# Shaping a minibinder against a universal stress protein

The target is a universal stress protein, from a family that helps bacteria and other organisms endure adverse conditions. Its binding site comprises a strand near the C-terminus, a neighboring helix and a loop rich in hydrophobic residues.

Target sequence: MTILIGYLPAPEGEAALRAGFAEAKLRSSAAVVINSQRRGASGTPTEIGEDEIKRIIDLGKESDVEVEVLQPDHEDDLPGTLNDLAEEYRAQLIVIGLRKRSAIGKFILGSQAQRILLEAEVPVLTAKA

Starting minibinder, 93 residues: DDDDERIILEMRRYEDDDGNTIYILTITIESDDGVHIVVIELRYDEEDKSAEIEITTDDGHRVTINLDDMSKKDAKEVLFALIEAFMDILDDQ

The predicted pose of the binder on its target:
Amino acid sequence: MTILIGYLPAPEGEAALRAGFAEAKLRSSAAVVINSQRRGASGTPTEIGEDEIKRIIDLGKESDVEVEVLQPDHEDDLPGTLNDLAEEYRAQLIVIGLRKRSAIGKFILGSQAQRILLEAEVPVLTAKA
Amino acid sequence: DDDDERIILEMRRYEDDDGNTIYILTITIESDDGVHIVVIELRYDEEDKSAEIEITTDDGHRVTINLDDMSKKDAKEVLFALIEAFMDILDDQ
Repeated sequence: MTILIGYLPAPEGEAALRAGFAEAKLRSSAAVVINSQRRGASGTPTEIGEDEIKRIIDLGKESDVEVEVLQPDHEDDLPGTLNDLAEEYRAQLIVIGLRKRSAIGKFILGSQAQRILLEAEVPVLTAKA
Repeated sequence: DDDDERIILEMRRYEDDDGNTIYILTITIESDDGVHIVVIELRYDEEDKSAEIEITTDDGHRVTINLDDMSKKDAKEVLFALIEAFMDILDDQ
């Protein structure tokens, strides 16, 4: 059984990792960490390199969670990409991090988070950054 | 520490017998103290351009909000604003 974790190299992505690995441990599940990008994007803040991938895998091992990291291209359909991966891996949960506005500390649902909530075929666990 | 709560969101959508669009959002809050559930139902009437939002807590409280003169897109934006407000309230506790 598997949990999908949406990851960016940002505080909300780190929150999603930590909440996702804790949840995977509770459920005795593997984790698939998804660093998804738009087609043709390169060198963007959302892309991660091999050192970060290794860090993520090692972090999962510290929690006794087997981790796979994927970097698919999603064009303009991130929720569809997540649903396809959830079906492929038989995932039971998607974990995402929520962003805060830095000045006031309030949580916001960005457009991608809103789309994921509307379209996800499995429940969504939210992680606080 | 202070972020041991787990908040799970699940949204379902369907049409009722009168042709209204219904969104049902279930917010499950799991902590060491137990599980709490809040259900937010948005019923959108395309003919009247109106929305009814009902918030039900597992302790039996119910709040109904009626909104006129809005598109379905605007009604969904109100739903997302309620989610954000609810998340902020939980974080302050």

All structures and effects described here come from computation, not from experiment.

Initially, the binder's first strand forms backbone hydrogen bonds with target Val124 and Thr126, while its helix lies across target Phe107, Ile108, Leu109 and Leu118. Each variant is compared with its parent, the best design so far, and only a variant that ranks better passes on its substitutions. Residues belong to the binder unless marked as the target's.

## The helix face and the pairing strand

The first variant combines D59A with F80I and ranks better, becoming the parent. In the helix, Phe80 touches target Leu109, Gln114 and Leu118, and the smaller Ile80 retains the latter two. Nearby, Met11 gains contact with target Leu118. Loop position 59 makes no lasting contact in either form. A better fit at position 80 is plausible, but the substitutions are not tested separately.

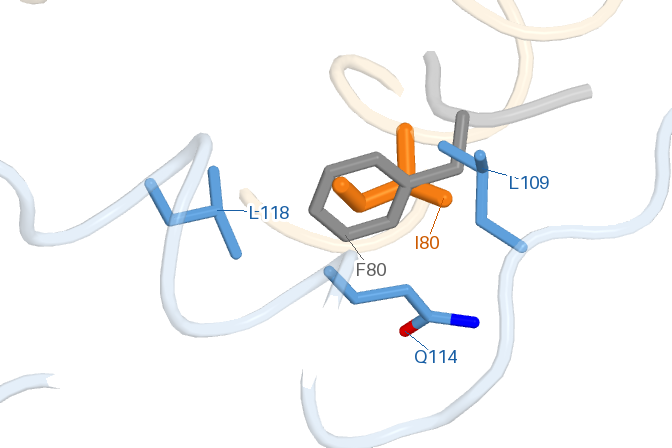
F80I beside target Leu109, Gln114 and Leu118, with the old side chain in gray, the new one in orange and target residues in blue. These views use one predicted model apiece and draw its polar contacts as dashes; the text goes by what most predictions agree on, which may be fewer bonds.

E10L, in the first strand, is predicted to be helpful and is carried forward. Glu10 rests against target Pro123, whereas Leu10 meets target Leu125. This nonpolar surface probably suits leucine better than a carboxylate, which is costly to withdraw from water.

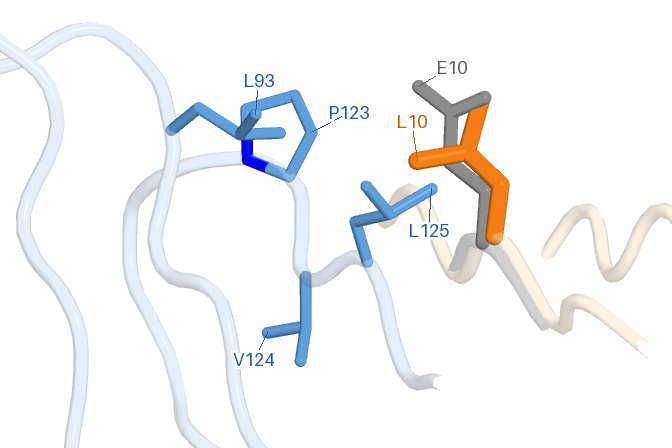
E10L with target Leu93, Pro123, Val124 and Leu125, the old binder superimposed on the new pose.

Combining L10F, M11F and R12A is expected to give a much weaker binder. Phe10 trades target Leu125 for Val122 and Pro123. Phe11 touches target Leu118 but lacks methionine's contact with target Leu117 and its backbone pairing with target Val124. Ala12 gives up target Pro123. The adjacent bulky rings may disturb the strand pairing, although the loss of arginine could also matter.

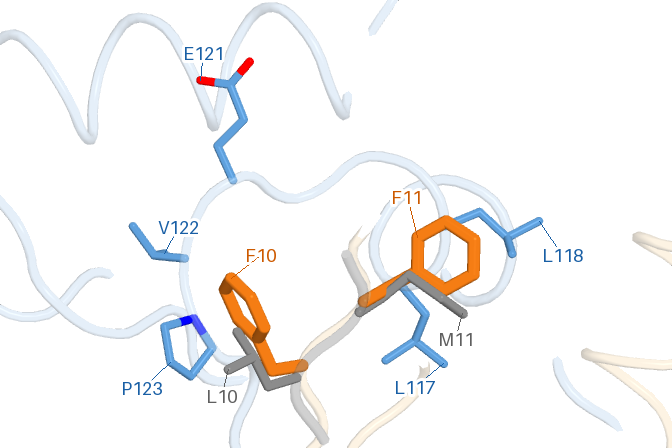
L10F and M11F with target Leu117, Leu118, Glu121, Val122 and Pro123, the old binder overlaid on the new pose.

D91E, at the end of the helix, leaves the ranking about the same. Both acids form salt bridges with target Lys100 and Lys128, and the longer glutamate's added packing against the latter brings no evident benefit.

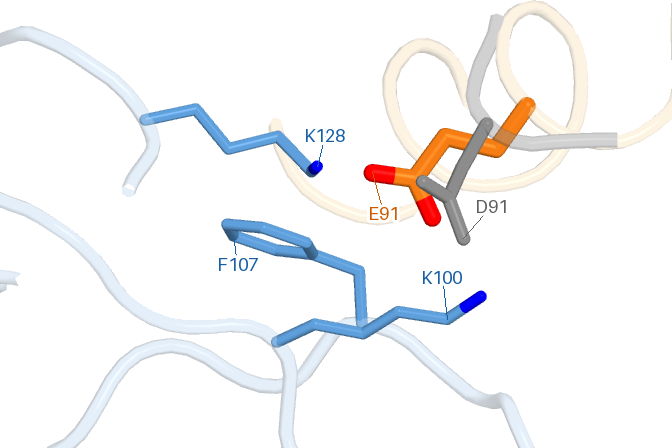
D91E near target Lys100, Phe107 and Lys128.

I8Y together with M87L is predicted to boost binding, and this variant becomes the parent. On the strand, Tyr8 keeps isoleucine's contact with target Ala127 but not Leu125. On the helix, Leu87 keeps methionine's contact with target Phe107 but not Lys128. These contacts do not explain the gain or show which substitution supplies it.

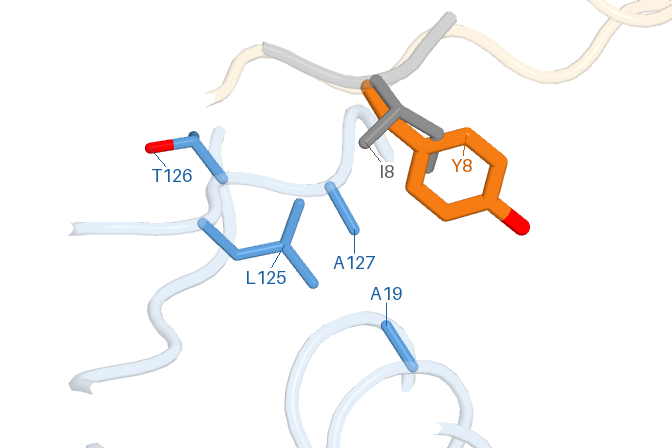
I8Y among target Ala19, Leu125, Thr126 and Ala127.

## The ends of the pairing strand

The variant with I7L and R13K ranks worse. Leu7 preserves both packing and backbone pairing with target Lys128. Lys13 keeps the salt bridge to target Glu121 but loses arginine's hydrogen bond to the backbone of target Ala120. Contacts along the binder's helix also rearrange, so the cost may extend beyond that bond.

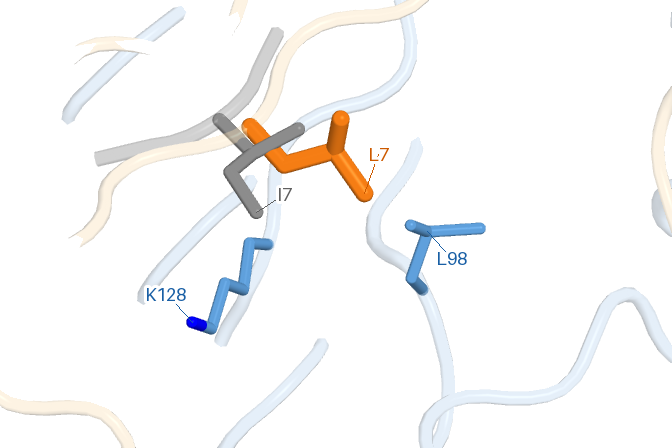
I7L beside target Leu98 and Lys128.

R13K alone is predicted to diminish binding sharply. Lys13 holds neither target Ala120 nor Glu121, and the binder shifts so that Ile7 pairs with target Thr126 in place of Lys128. Arginine's broad guanidinium group can donate hydrogen bonds in several directions, and it may help keep this parent's strand in register.

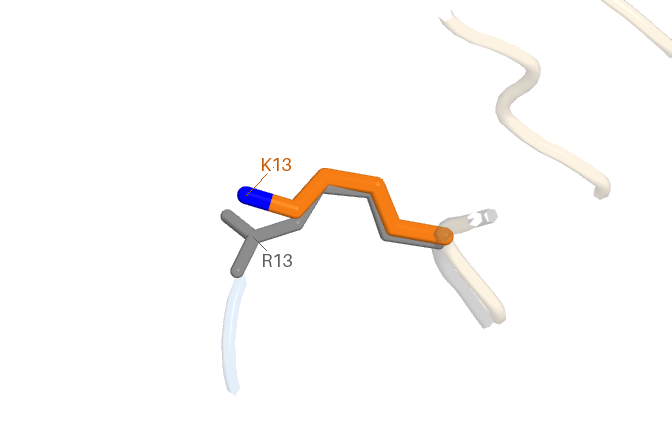
R13K, with the old binder superimposed on the new pose and no target residue near enough to draw.

Pairing R13K with T56A ranks far worse. Position 56, in the fourth strand, has no persistent target contact before or after. Lys13 only grazes target Leu118, Glu119 and Ala120, again suggesting that this parent depends on arginine's polar bonds.

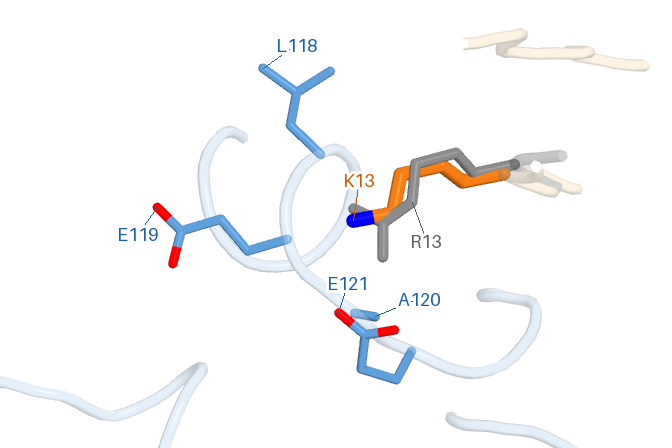
R13K near target Leu118, Glu119, Ala120 and Glu121.

## Along the binder's helix

I80N is expected to hurt considerably. In this parent Ile80 spans target Leu109, Gln114 and Leu118, but Asn80 reaches only the glutamine. Polar bonds made by Arg13, Tyr23 and Asp88 also disappear. A small amide is probably a poor filler for the space between two leucines.

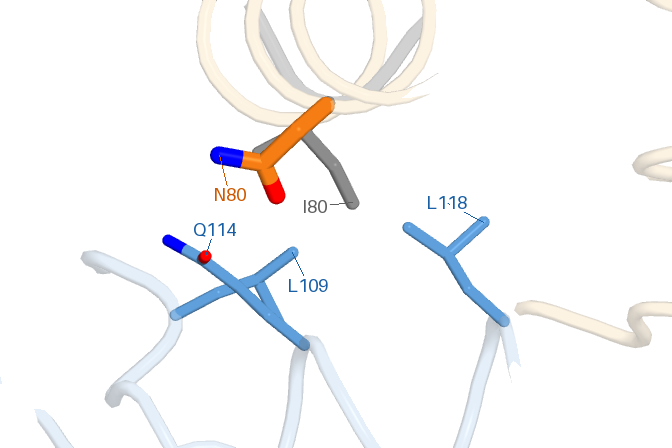
I80N with target Leu109, Gln114 and Leu118.

A variant carrying D58S, K76Q and D88N is expected to be a stronger binder and takes over as parent. Loop position 58 stays off the interface, and Gln76 touches target Leu118 as lysine does. Asn88, like aspartate, lies against target Lys106 and Phe107 and hydrogen-bonds to the latter's backbone. Elsewhere, Tyr8 gains target Leu125, while Asp91 gains target Phe107 and loses its bridge to target Lys128. Each substitution removes a charge, but the contacts single out no cause.

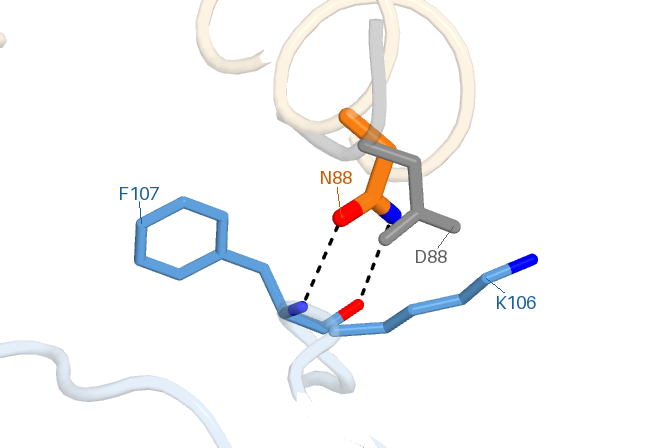
D88N beside target Lys106 and Phe107.

## The strand ends and the helix tip

R12W with R13K is predicted to be very harmful. Trp12 touches target Pro123, as arginine does. In the new parent, Arg13 hydrogen-bonds to the backbone of target Leu118, Glu119 and Ala120. Lys13 retains only the bond to the leucine, and Tyr23 loses its own bond to that residue. This variant alone cannot apportion the damage.

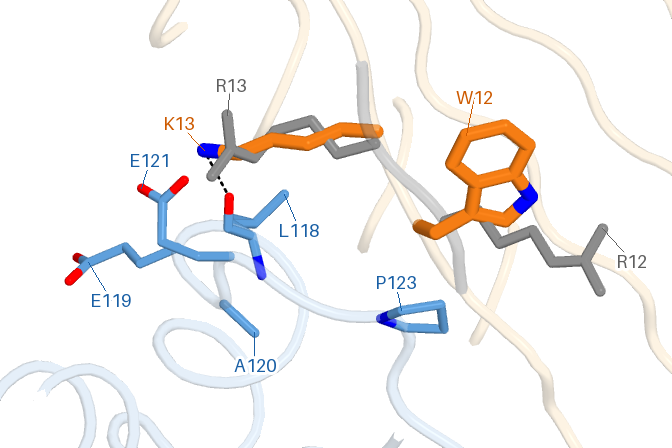
R13K and R12W with target Leu118, Glu119, Ala120, Glu121 and Pro123.

The combination of I7L, R13K and D91E is predicted to be harmless, though no improvement. Leu7 maintains the pairing with target Lys128, and Glu91 bridges to that lysine as well as target Lys100. Positions 13 and 23 lose the same hydrogen bonds as in the preceding variant, which suggests that Trp12 contributes to the penalty there.

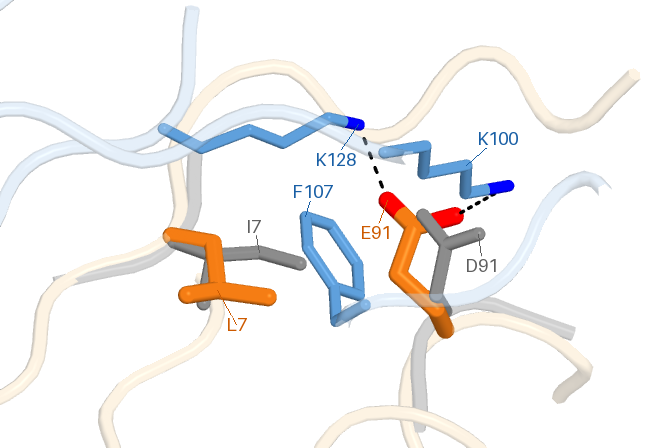
I7L and D91E near target Lys100, Phe107 and Lys128.

With just I7L and R13K, the design ranks about level with its parent. Leu7 adds contact with target Phe107, Asp91 regains target Lys128, and Lys13 again bonds only to target Leu118. The same pair ranks worse in the earlier parent, showing that an effect can depend on the surrounding sequence.

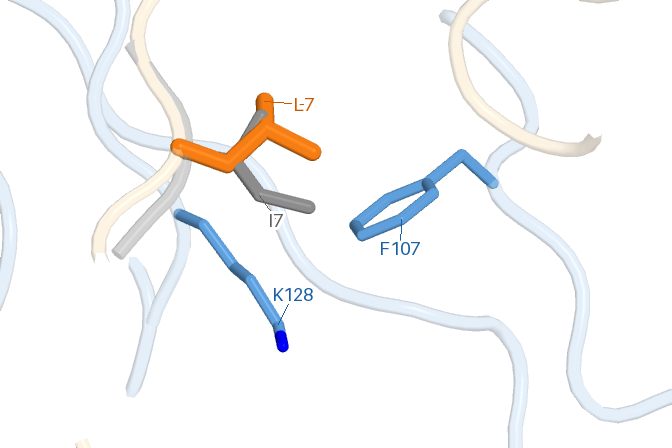
I7L beside target Phe107 and Lys128.

## Across the target's loop and helix

I83L, in the helix, ranks far worse. Ile83 only brushes target Leu109, whereas Leu83 sits against it. However, Tyr23 loses its hydrogen bond to target Leu118, and Asn88 its packing against target Phe107. Moving the side chain's branch point may gain local contact at the expense of the wider fit.

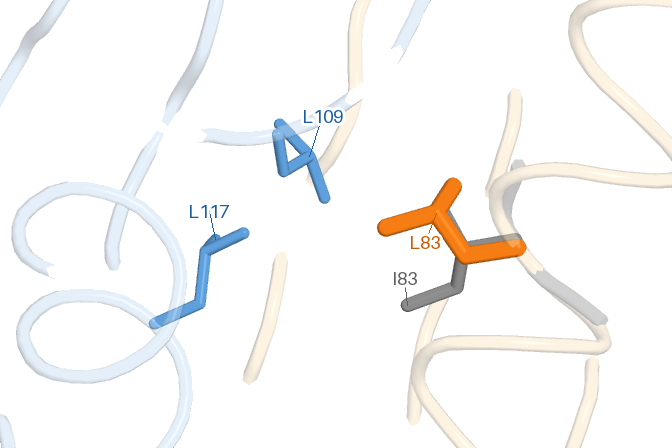
I83L with target Leu109 and Leu117.

Together, Y23D, I80L and L87Q are predicted to diminish binding. In the second strand, Asp23 loses tyrosine's packing and hydrogen bond with target Leu118. Leu80 lets go of target Leu109, and Glu84 no longer bonds to that residue's backbone. Gln87 adds a hydrogen bond to target Phe107 and Leu9 gains contacts, but these apparently fail to compensate.

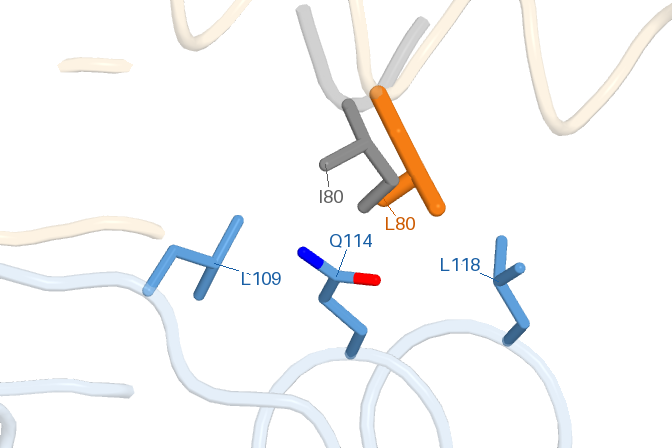
I80L among target Leu109, Gln114 and Leu118.

R13K combined with E54T is expected to leave binding essentially unchanged. Position 54, in the fourth strand, has no stable target partner in either form. Lys13 gives up the backbone bonds to target Glu119 and Ala120 but forms a salt bridge with target Glu121, which may offset the loss.

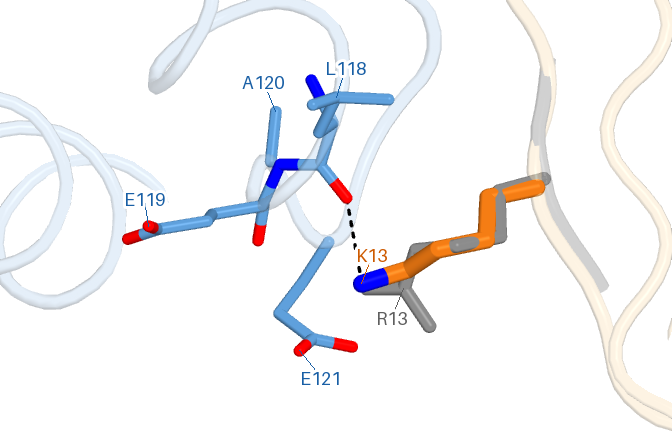
R13K beside target Leu118, Glu119, Ala120 and Glu121.

D91E alone is predicted to be neutral in this parent. Either acid bridges to target Lys100 and touches target Phe107, so the position seems tolerant of side-chain length.

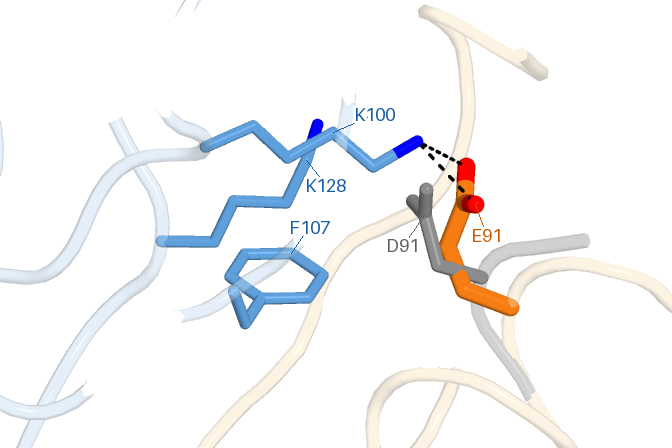
D91E with target Lys100, Phe107 and Lys128.

E84D is expected to make a much weaker binder. Glu84 lies along target Ile108 and Leu109 and hydrogen-bonds to the latter's backbone. Asp84, one methylene shorter, scarcely reaches that leucine, and Leu87 and Asn88 both lose hold of target Phe107. Glutamate's reach appears to secure the helix against the target's loop.

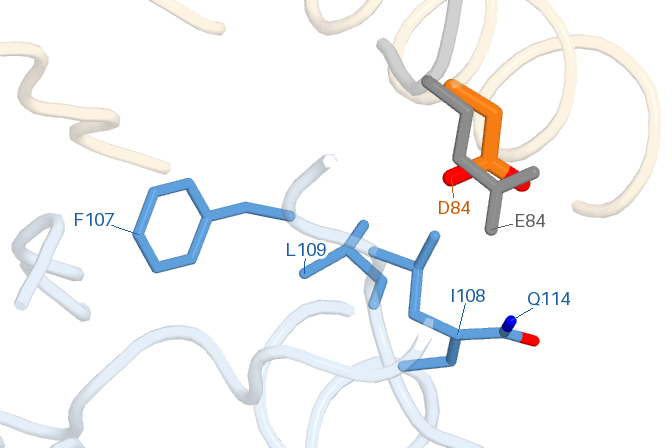
E84D near target Phe107, Ile108, Leu109 and Gln114.

## The whole interface

The best design carries I8Y, E10L, D58S, D59A, K76Q, F80I, M87L and D88N. It ranks far better than the start, and its interface is predicted with confidence.

Final sequence: DDDDERIYLLMRRYEDDDGNTIYILTITIESDDGVHIVVIELRYDEEDKSAEIEITTSAGHRVTINLDDMSKKDAQEVLIALIEAFLNILDDQ

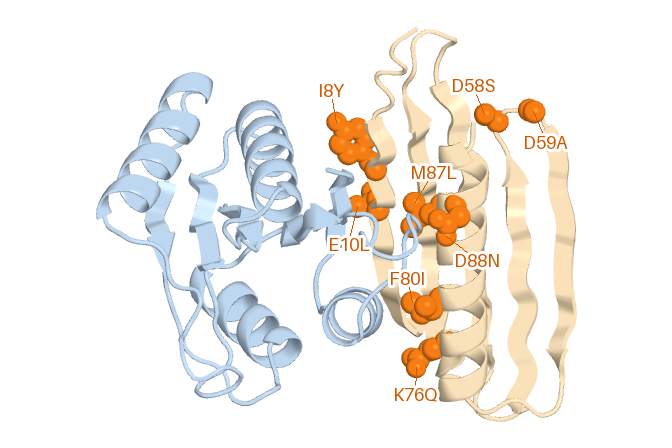
The final complex, with the target in pale blue, the binder in pale orange and side chains that differ from the start as orange spheres.

The predictions favor a binder whose positions 7, 9 and 11 pair through their backbones with target Lys128, Thr126 and Val124. Leucine suits position 10 better than glutamate. Arginine is the dependable choice at 13, where it bonds to the backbone at the end of the target's helix; lysine is tolerated only in some sequences.

Against the target's loop and helix, the favored set is isoleucine at 80 and 83, glutamate at 84 and tyrosine at 23, with either acid at 91 facing the target's lysines. Tyr8, Gln76, Leu87 and Asn88 also line the interface, although they, like Ile80, enter only alongside other substitutions.

The predictions argue against asparagine at 80, leucine at 83 and the shorter acid at 84. On the less direct evidence of combined substitutions, they also discourage bulky aromatics at positions 10 to 12 and aspartate at 23.